The target is a DUF664 domain-containing protein from Rossellomorea marisflavi.

Target sequence: MIDYRITRKEGFDHKIGAMISMLEHTRSVTMEEVSGISREELEYMDDPGGNTIASLLMHIAAIEFVHQIISFEERELTEEEADIWGKALNLGNPANLHYQGLEVDEYLEALQRIRSVTVSSFSQLSDQWLDEERRWGNGVSYNFFYIWYHVMEDEINHRGQIRLLRRKYRERSN

Starting minibinder: MSDYDYTDIDILARLYAVALKKRLREAGRSSLDDEELRAEVRRIMREHEVEPDEEFERLVLEIFREMMARQ

This is the structural model for those sequences.
Amino acid sequence: MIDYRITRKEGFDHKIGAMISMLEHTRSVTMEEVSGISREELEYMDDPGGNTIASLLMHIAAIEFVHQIISFEERELTEEEADIWGKALNLGNPANLHYQGLEVDEYLEALQRIRSVTVSSFSQLSDQWLDEERRWGNGVSYNFFYIWYHVMEDEINHRGQIRLLRRKYRERSN
Amino acid sequence: MSDYDYTDIDILARLYAVALKKRLREAGRSSLDDEELRAEVRRIMREHEVEPDEEFERLVLEIFREMMARQ
Repeated sequence: MIDYRITRKEGFDHKIGAMISMLEHTRSVTMEEVSGISREELEYMDDPGGNTIASLLMHIAAIEFVHQIISFEERELTEEEADIWGKALNLGNPANLHYQGLEVDEYLEALQRIRSVTVSSFSQLSDQWLDEERRWGNGVSYNFFYIWYHVMEDEINHRGQIRLLRRKYRERSN
Repeated sequence: MSDYDYTDIDILARLYAVALKKRLREAGRSSLDDEELRAEVRRIMREHEVEPDEEFERLVLEIFREMMARQ
């Protein structure tokens, strides 16, 4: 049953805990949306080059992973990391062809594995860390608070795309 | 030009810069002129079925040059 309270979390600073609570709620709604869907539906494409649900789930994981690297470790992806996550980050037909043959629970396990690192890292950070600023390559400033809001925003956005694909899948046989 | 979420653009540009670095290393080359580098970036983009975008290509090359300067 989904919890509709956004709360601080024991063992975490106040804003950090609220961020985790929001990330967890967002994830709970995503998991409810895709719970028990078949491999056929996961791999369904409504038009050529359109993203599949499988690709979108791995994209959500990949976005969280990269933001761990950017914010917690403040380094570039390794070549190995880029090879593992590149298709999920780019999306498109290469991702659709790559993410086949798995059941929904395997995608949910990948999301959980990435999330566990997020939670572990947040346990060592303070609310003040969220206010630290950095710059992108184009010179525009951001802070780590924005970064973790964006991870949630990306999931919400792609969950909307997943919902549309599910509707299209159900209606395709009519 | 439409406004994009810079974190997503930056992530992709960094992904392509890493890919470019890998290609040069595998080819045994440590540097290429700017035209050759841009051509290689476009090849990587085509492999991912991404349309040419001069501004994005420029960002990839800026990031790539910064990476190489740090070696």

All structures and outcomes here are computational predictions, and none comes from an assay.

## Candidate 1: position 67

The first mutation is isoleucine in place of Met67, which rests against the target's Glu76 from the binder's third helix. In silico, the candidate ties with the starting design, which stays. Isoleucine keeps the contact, so either hydrophobic side chain seems to serve.

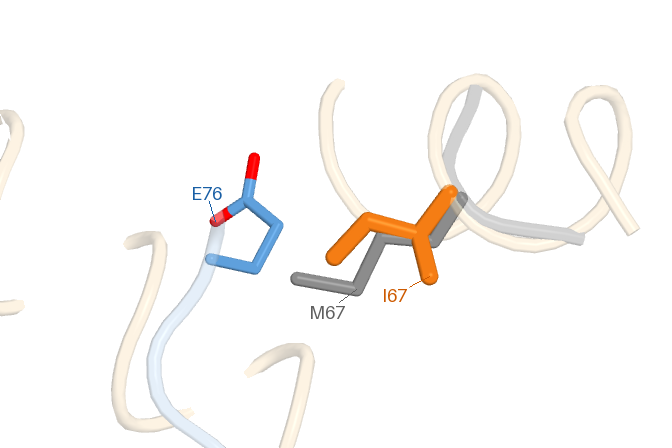
Isoleucine in place of Met67 beside Glu76, with the old side chain gray, the new one orange and target residues blue. Throughout, dashed lines are the polar contacts of just the one model drawn; some don't hold up in repeat predictions, and the text doesn't count them.

## Candidate 2: positions 6 and 14

In the first helix, proline goes in place of Tyr6, which lies against the target's Trp136 and Asn138, and histidine in place of Arg14, which forms a salt bridge with its Glu76. The pair underperforms in silico. Proline keeps only Trp136, and histidine touches Glu76 without the bridge. The binder's Ile11 also loses the target's His67, so the helix may sit less snugly, through either mutation.

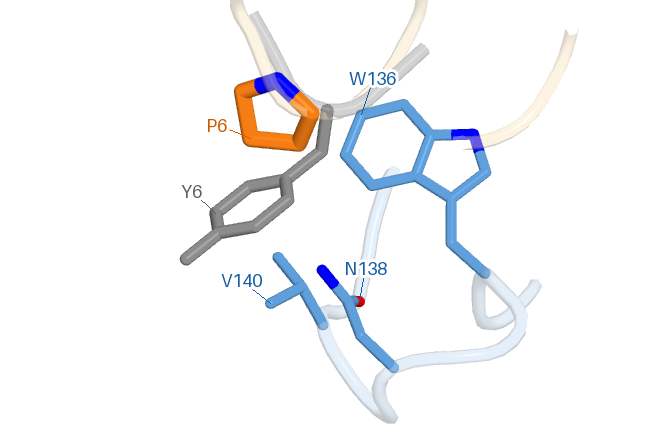
Proline in place of Tyr6, with the target's Trp136, Asn138 and Val140.

## Candidate 3: positions 10 and 14

Phenylalanine comes in place of Asp10, which leans on the target's Trp136, and tyrosine in place of Arg14, the partner of its Glu76. This candidate underperforms in silico by a wide margin. Yet phenylalanine still meets Trp136, and tyrosine hydrogen-bonds to the target backbone from Arg75 to Leu77. The contacts do not explain so large a drop, and neither ring can be blamed alone.

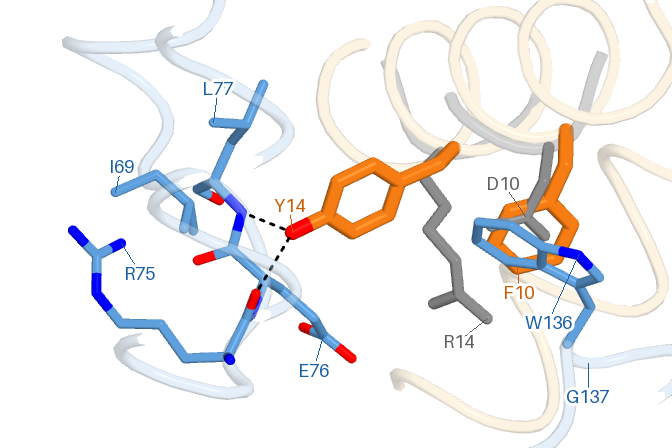
Tyrosine in place of Arg14 and phenylalanine in place of Asp10, near the target's Arg75, Glu76, Leu77 and Trp136.

## Candidate 4: position 70

Here we have lysine in place of Arg70, which also forms a salt bridge with the target's Glu76. The result is level with the starting design in silico. Lysine finds no lasting partner, suggesting that this bridge at the binder's tail adds little.

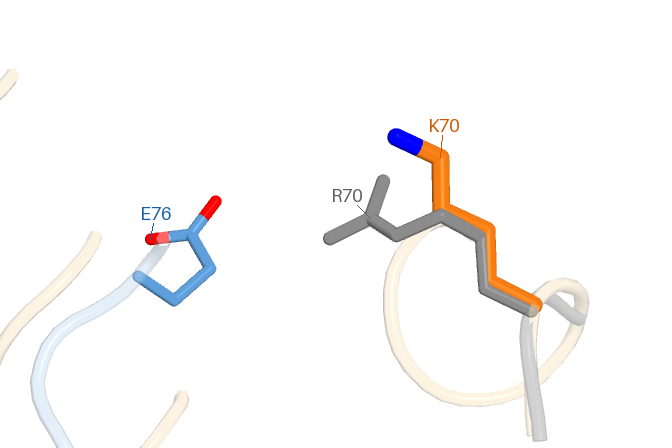
Lysine in place of Arg70, with the target's Glu76.

## Candidate 5: position 15

Valine goes in place of Leu15, which nestles against Ala82, Gly86 and Leu89 on a target helix. In silico, performance is about unchanged. The shorter valine only grazes those residues and Leu77, so this nonpolar patch apparently tolerates a looser hydrophobic fit.

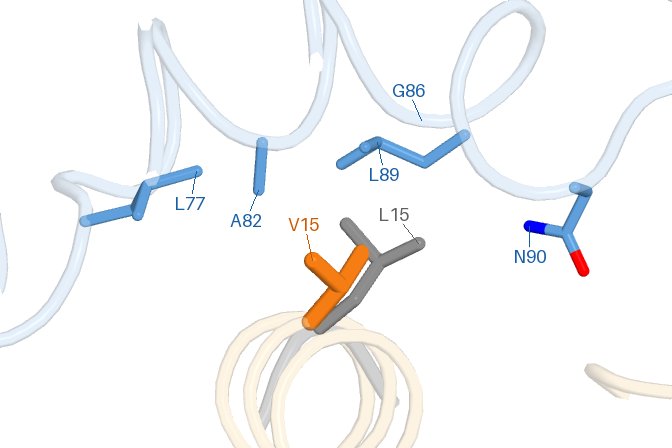
Valine in place of Leu15, facing the target's Leu77, Ala82, Gly86 and Leu89.

## Candidate 6: position 10

The mutation is glutamine in place of Asp10, next to the target's Trp136. It matches the starting design in silico. Glutamine holds that contact, so the negative charge seems unnecessary. Nearby, the binder gains hydrogen bonds while its Ile11 loses hydrophobic contacts, changes that may cancel.

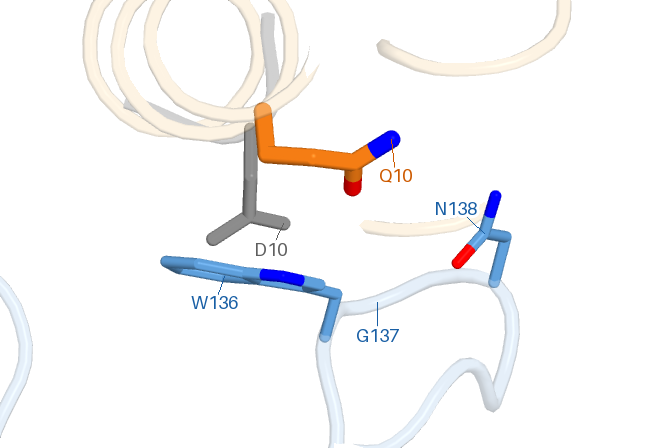
Glutamine in place of Asp10, by the target's Trp136, Gly137 and Asn138.

## Candidate 7: positions 7 and 14

Proline is put in place of Thr7, which hydrogen-bonds to the target's His67 and sits among its Trp136, Tyr146 and His150. With it comes glycine in place of Arg14, the neighbor of the target's Glu76. Together they underperform in silico. Proline keeps the aromatic contacts but loses the hydrogen bond, and glycine has no stable contact. Either loss could matter, as could glycine's tendency to loosen a helix.

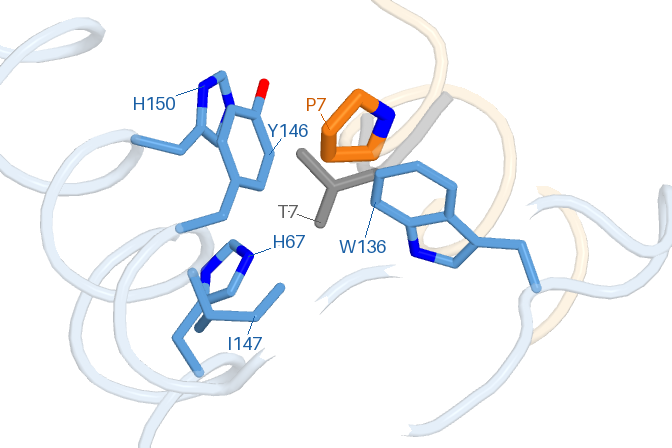
Proline in place of Thr7, among the target's His67, Trp136, Tyr146 and His150.

## Candidate 8: positions 15 and 25

This candidate has asparagine in place of Leu15, from the target's Ala82, Gly86 and Leu89 patch, and proline in place of Arg25, which pairs with its Glu79. It underperforms severely in silico. The complex cannot be modelled reliably, so there are no contacts to read. A polar amide on a nonpolar patch and a proline well into a helix are both plausible causes.

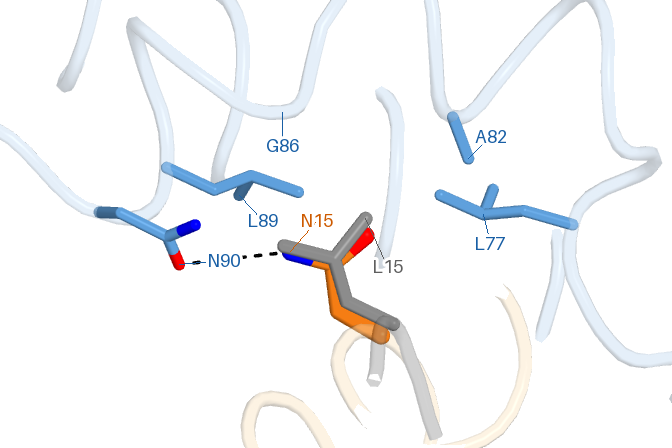
Asparagine in place of Leu15, with the target's Ala82, Gly86 and Leu89.

## Candidate 9: position 18

Next is arginine in place of Val18, which fits against the target's Glu79 and Ala82. In silico, it heavily underperforms the starting design. Arginine hydrogen-bonds to the backbone of the target's Leu77 but gives up valine's packing, and the binder's Ile11 and His48 lose contacts too. Despite the acidic surroundings, this spot probably suits a compact nonpolar group better than a long, charged one.

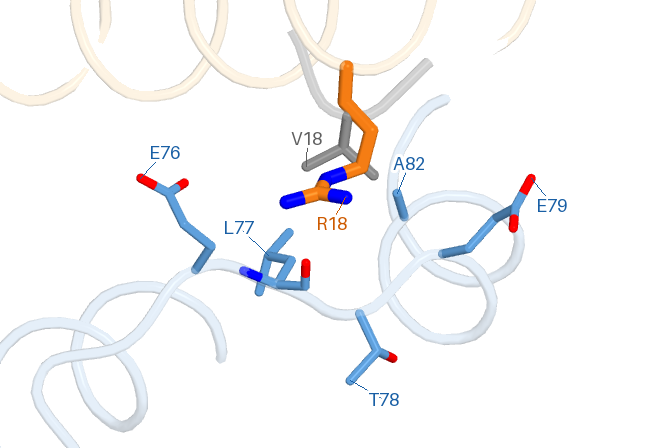
Arginine in place of Val18, near the target's Leu77, Glu79 and Ala82.

## Candidate 10: positions 7 and 15

Glutamine goes in place of Thr7, bonded to the target's His67 amid its aromatic residues, and glutamate in place of Leu15, on its Ala82, Gly86 and Leu89. The combination underperforms in silico. Glutamine preserves threonine's contacts, while glutamate covers leucine's patch and adds Leu77. Burying a charge there is the likelier cost, though the mutations are not tested apart.

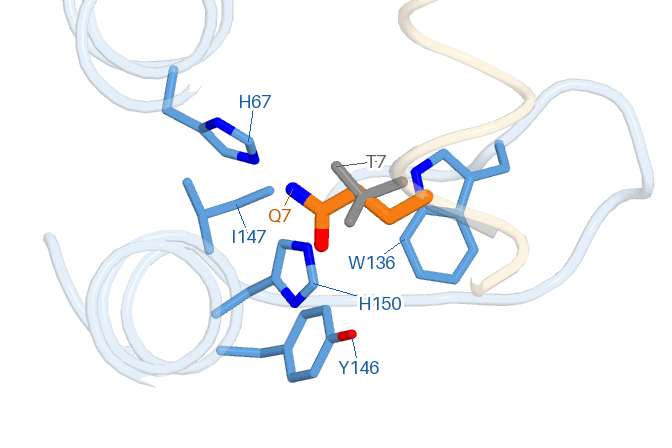
Glutamine in place of Thr7, with the target's His67, Trp136, Tyr146 and His150.

## Candidate 11: position 48

In the binder's second helix, methionine goes in place of His48, which touches and hydrogen-bonds to the target's Asn90. It outperforms the starting design in silico and becomes the best design so far. Methionine spreads over the target's Lys87, Asn90 and Pro94, while its backbone hydrogen-bonds to Asn90. A flexible, nonpolar chain probably covers the proline ring and the lysine's hydrocarbon stem better than histidine can.

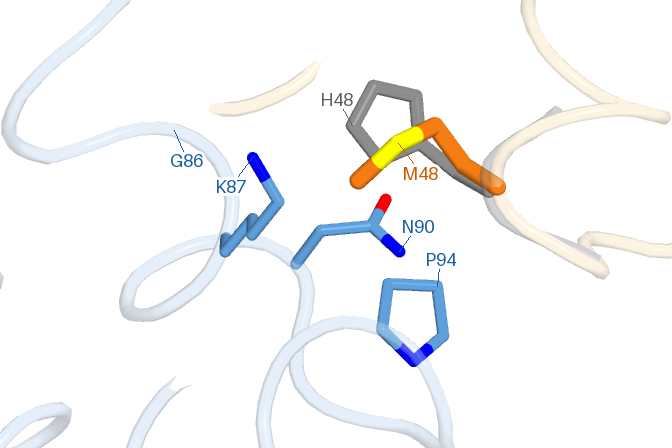
Methionine in place of His48, against the target's Lys87, Asn90 and Pro94.

## Candidate 12: positions 16 and 21

With Met48 carried forward, valine comes in place of Tyr16, which hydrogen-bonds to the target's Asn90, and methionine in place of Lys21, which just brushes its Glu79. In silico, the pair underperforms the best design so far. Met21 is as marginal as the lysine, but Val16 loses hold of the target, and the binder's Leu12, Met48 and Glu49 shed contacts. That points to the missing tyrosine without isolating it.

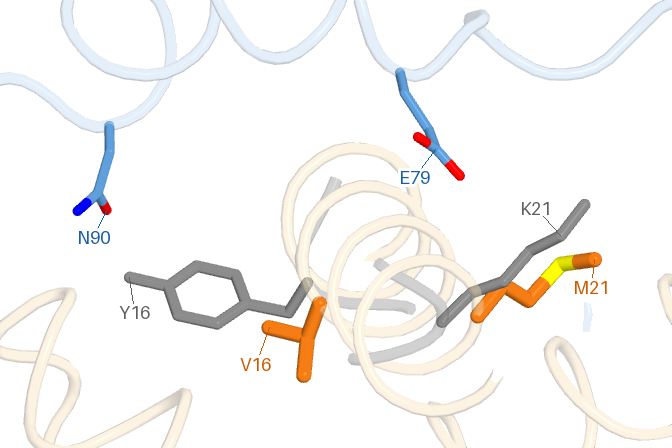
Valine in place of Tyr16 and methionine in place of Lys21, with the target's Asn90 and Glu79.

## Candidate 13: position 6

Leucine is tried in place of Tyr6, beside the target's Trp136 and Asn138. It runs even with the best design so far in silico and is not kept. Leucine stays on Trp136 and trades Asn138 for Val140, so an aromatic ring appears optional.

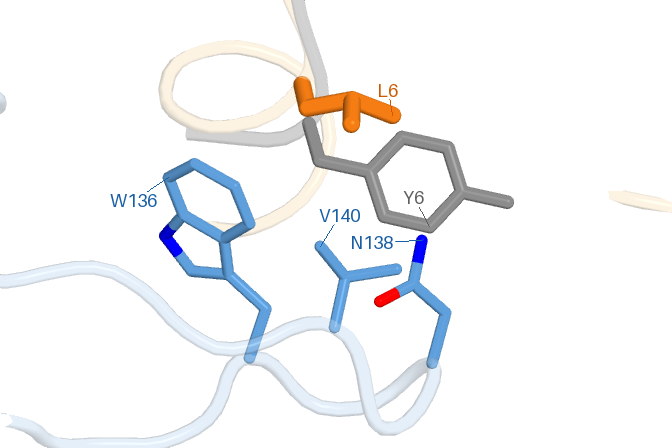
Leucine in place of Tyr6, with the target's Trp136, Asn138 and Val140.

## Candidate 14: position 14

Now methionine goes in place of Arg14, which both touches the target's Glu76 and pairs with its charge. There is no clear difference in silico. Methionine lies along Glu76 and Leu77 without a salt bridge. A long, flexible chain may matter more than charge, which fits the histidine, tyrosine and glycine candidates, although each carries a second mutation.

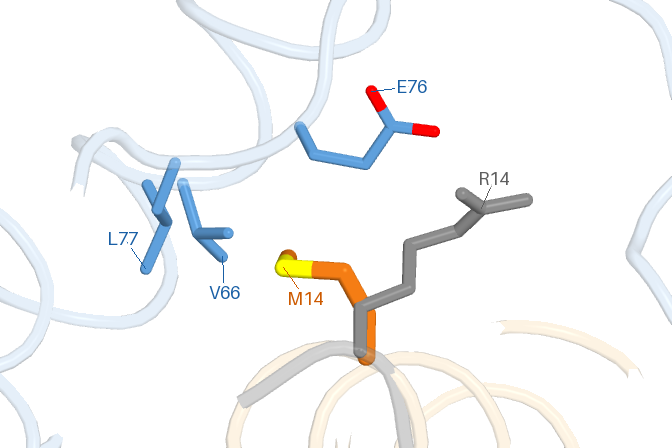
Methionine in place of Arg14, near the target's Val66, Glu76 and Leu77.

## Candidate 15: position 49

Glycine goes in place of Glu49, a loop residue that hydrogen-bonds to the target's Asn93 and touches its Pro94. The candidate holds level in silico. Both contacts disappear, so they probably contribute little, or glycine's freedom in a loop offsets their loss.

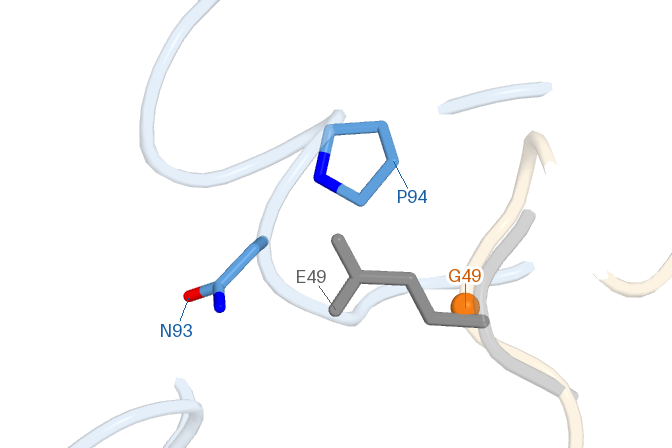
Glycine in place of Glu49, with the target's Asn93 and Pro94.

## Candidate 16: position 62

The third helix receives tyrosine in place of Glu62, which has no persistent contact with the target. In silico, this is on a par with the best design so far, which stays. The ring reaches the target's Gly137, but touching that loop is apparently not enough to help.

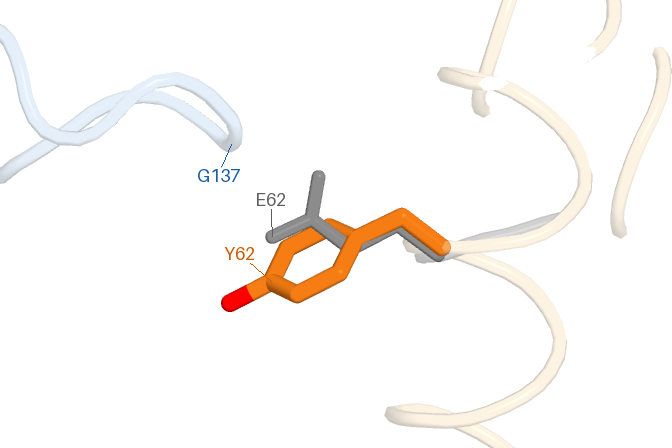
Tyrosine in place of Glu62, beside the target's Gly137.

## Candidate 17: positions 19 and 62

Phenylalanine goes in place of Ala19 and lysine in place of Glu62; neither original residue engages the target consistently. The pair outperforms the best design so far in silico, and both mutations are kept. Phe19 settles on the target's Ala82, and Lys62 hydrogen-bonds to the backbone of its Gly137, a residue that the binder's Asp10 and Leu59 now contact too. Wider nonpolar coverage and a firmer hold on the loop may both help, but the credit cannot be divided.

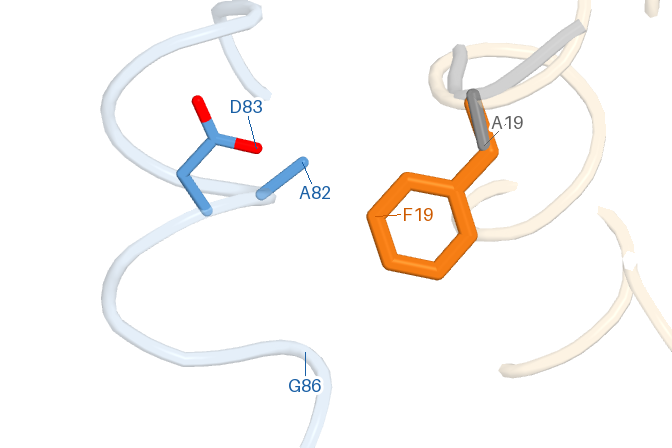
Phenylalanine in place of Ala19, with the target's Ala82, Asp83 and Gly86.

## Candidate 18: position 8

Leucine goes in place of Asp8, which hydrogen-bonds to the target's His150 but lies near its like-charged Asp154. The outcome in silico is a draw, and the aspartate stays. Leucine only skims the target's His59, Ile63 and Leu89, so relief from repulsion may balance the lost hydrogen bond.

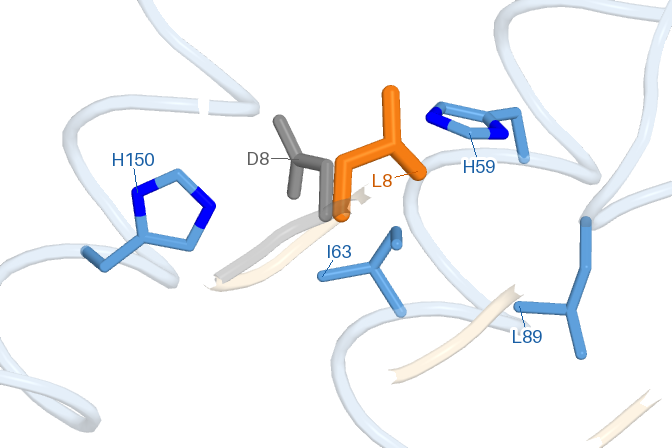
Leucine in place of Asp8, near the target's His59, Ile63, Leu89 and His150.

## The final design

The overall best is candidate 17, which carries Phe19, Met48 and Lys62. It far outperforms the starting design in silico, and its interface is predicted with confidence.

Final sequence: MSDYDYTDIDILARLYAVFLKKRLREAGRSSLDDEELRAEVRRIMREMEVEPDEEFERLVLKIFREMMARQ

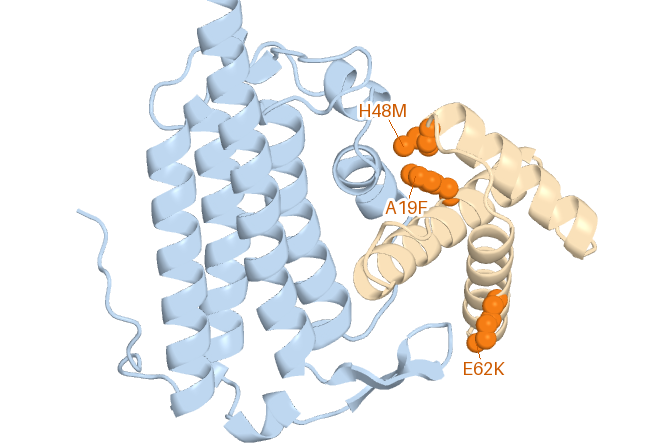
The final complex, with the target pale blue, the binder pale orange and the side chains that differ from the start as orange spheres.

## What this target wants

The predictions favor a binder whose first helix lays hydrophobic side chains along the target: Ile11 and Leu12 against Leu89, leucine or valine at 15 by Gly86, and a compact Val18 by Ala82. They favor a flexible, nonpolar residue at binder position 48, over the target's Lys87 and Asn90. Phe19 on the target's Ala82 and Lys62 at its Gly137 are favored as a pair.

On the binder, Tyr16 looks worth keeping for its hydrogen bond to the target's Asn90, as does Thr7 among the target's aromatic residues. Position 14 accepts a long chain, arginine or methionine, beside the target's Glu76. The binder's Lys22 and Arg25 complement the target's Asp83 and Glu79, though neither is tested alone. Positions 6, 8, 10, 49, 67 and 70 each tolerate a substitution.

The clearest thing to avoid is arginine at binder position 18. With less certainty, because they come from paired mutations, the predictions also disfavor polar or charged residues at 15, rings or glycine at 14, and proline in the first helix.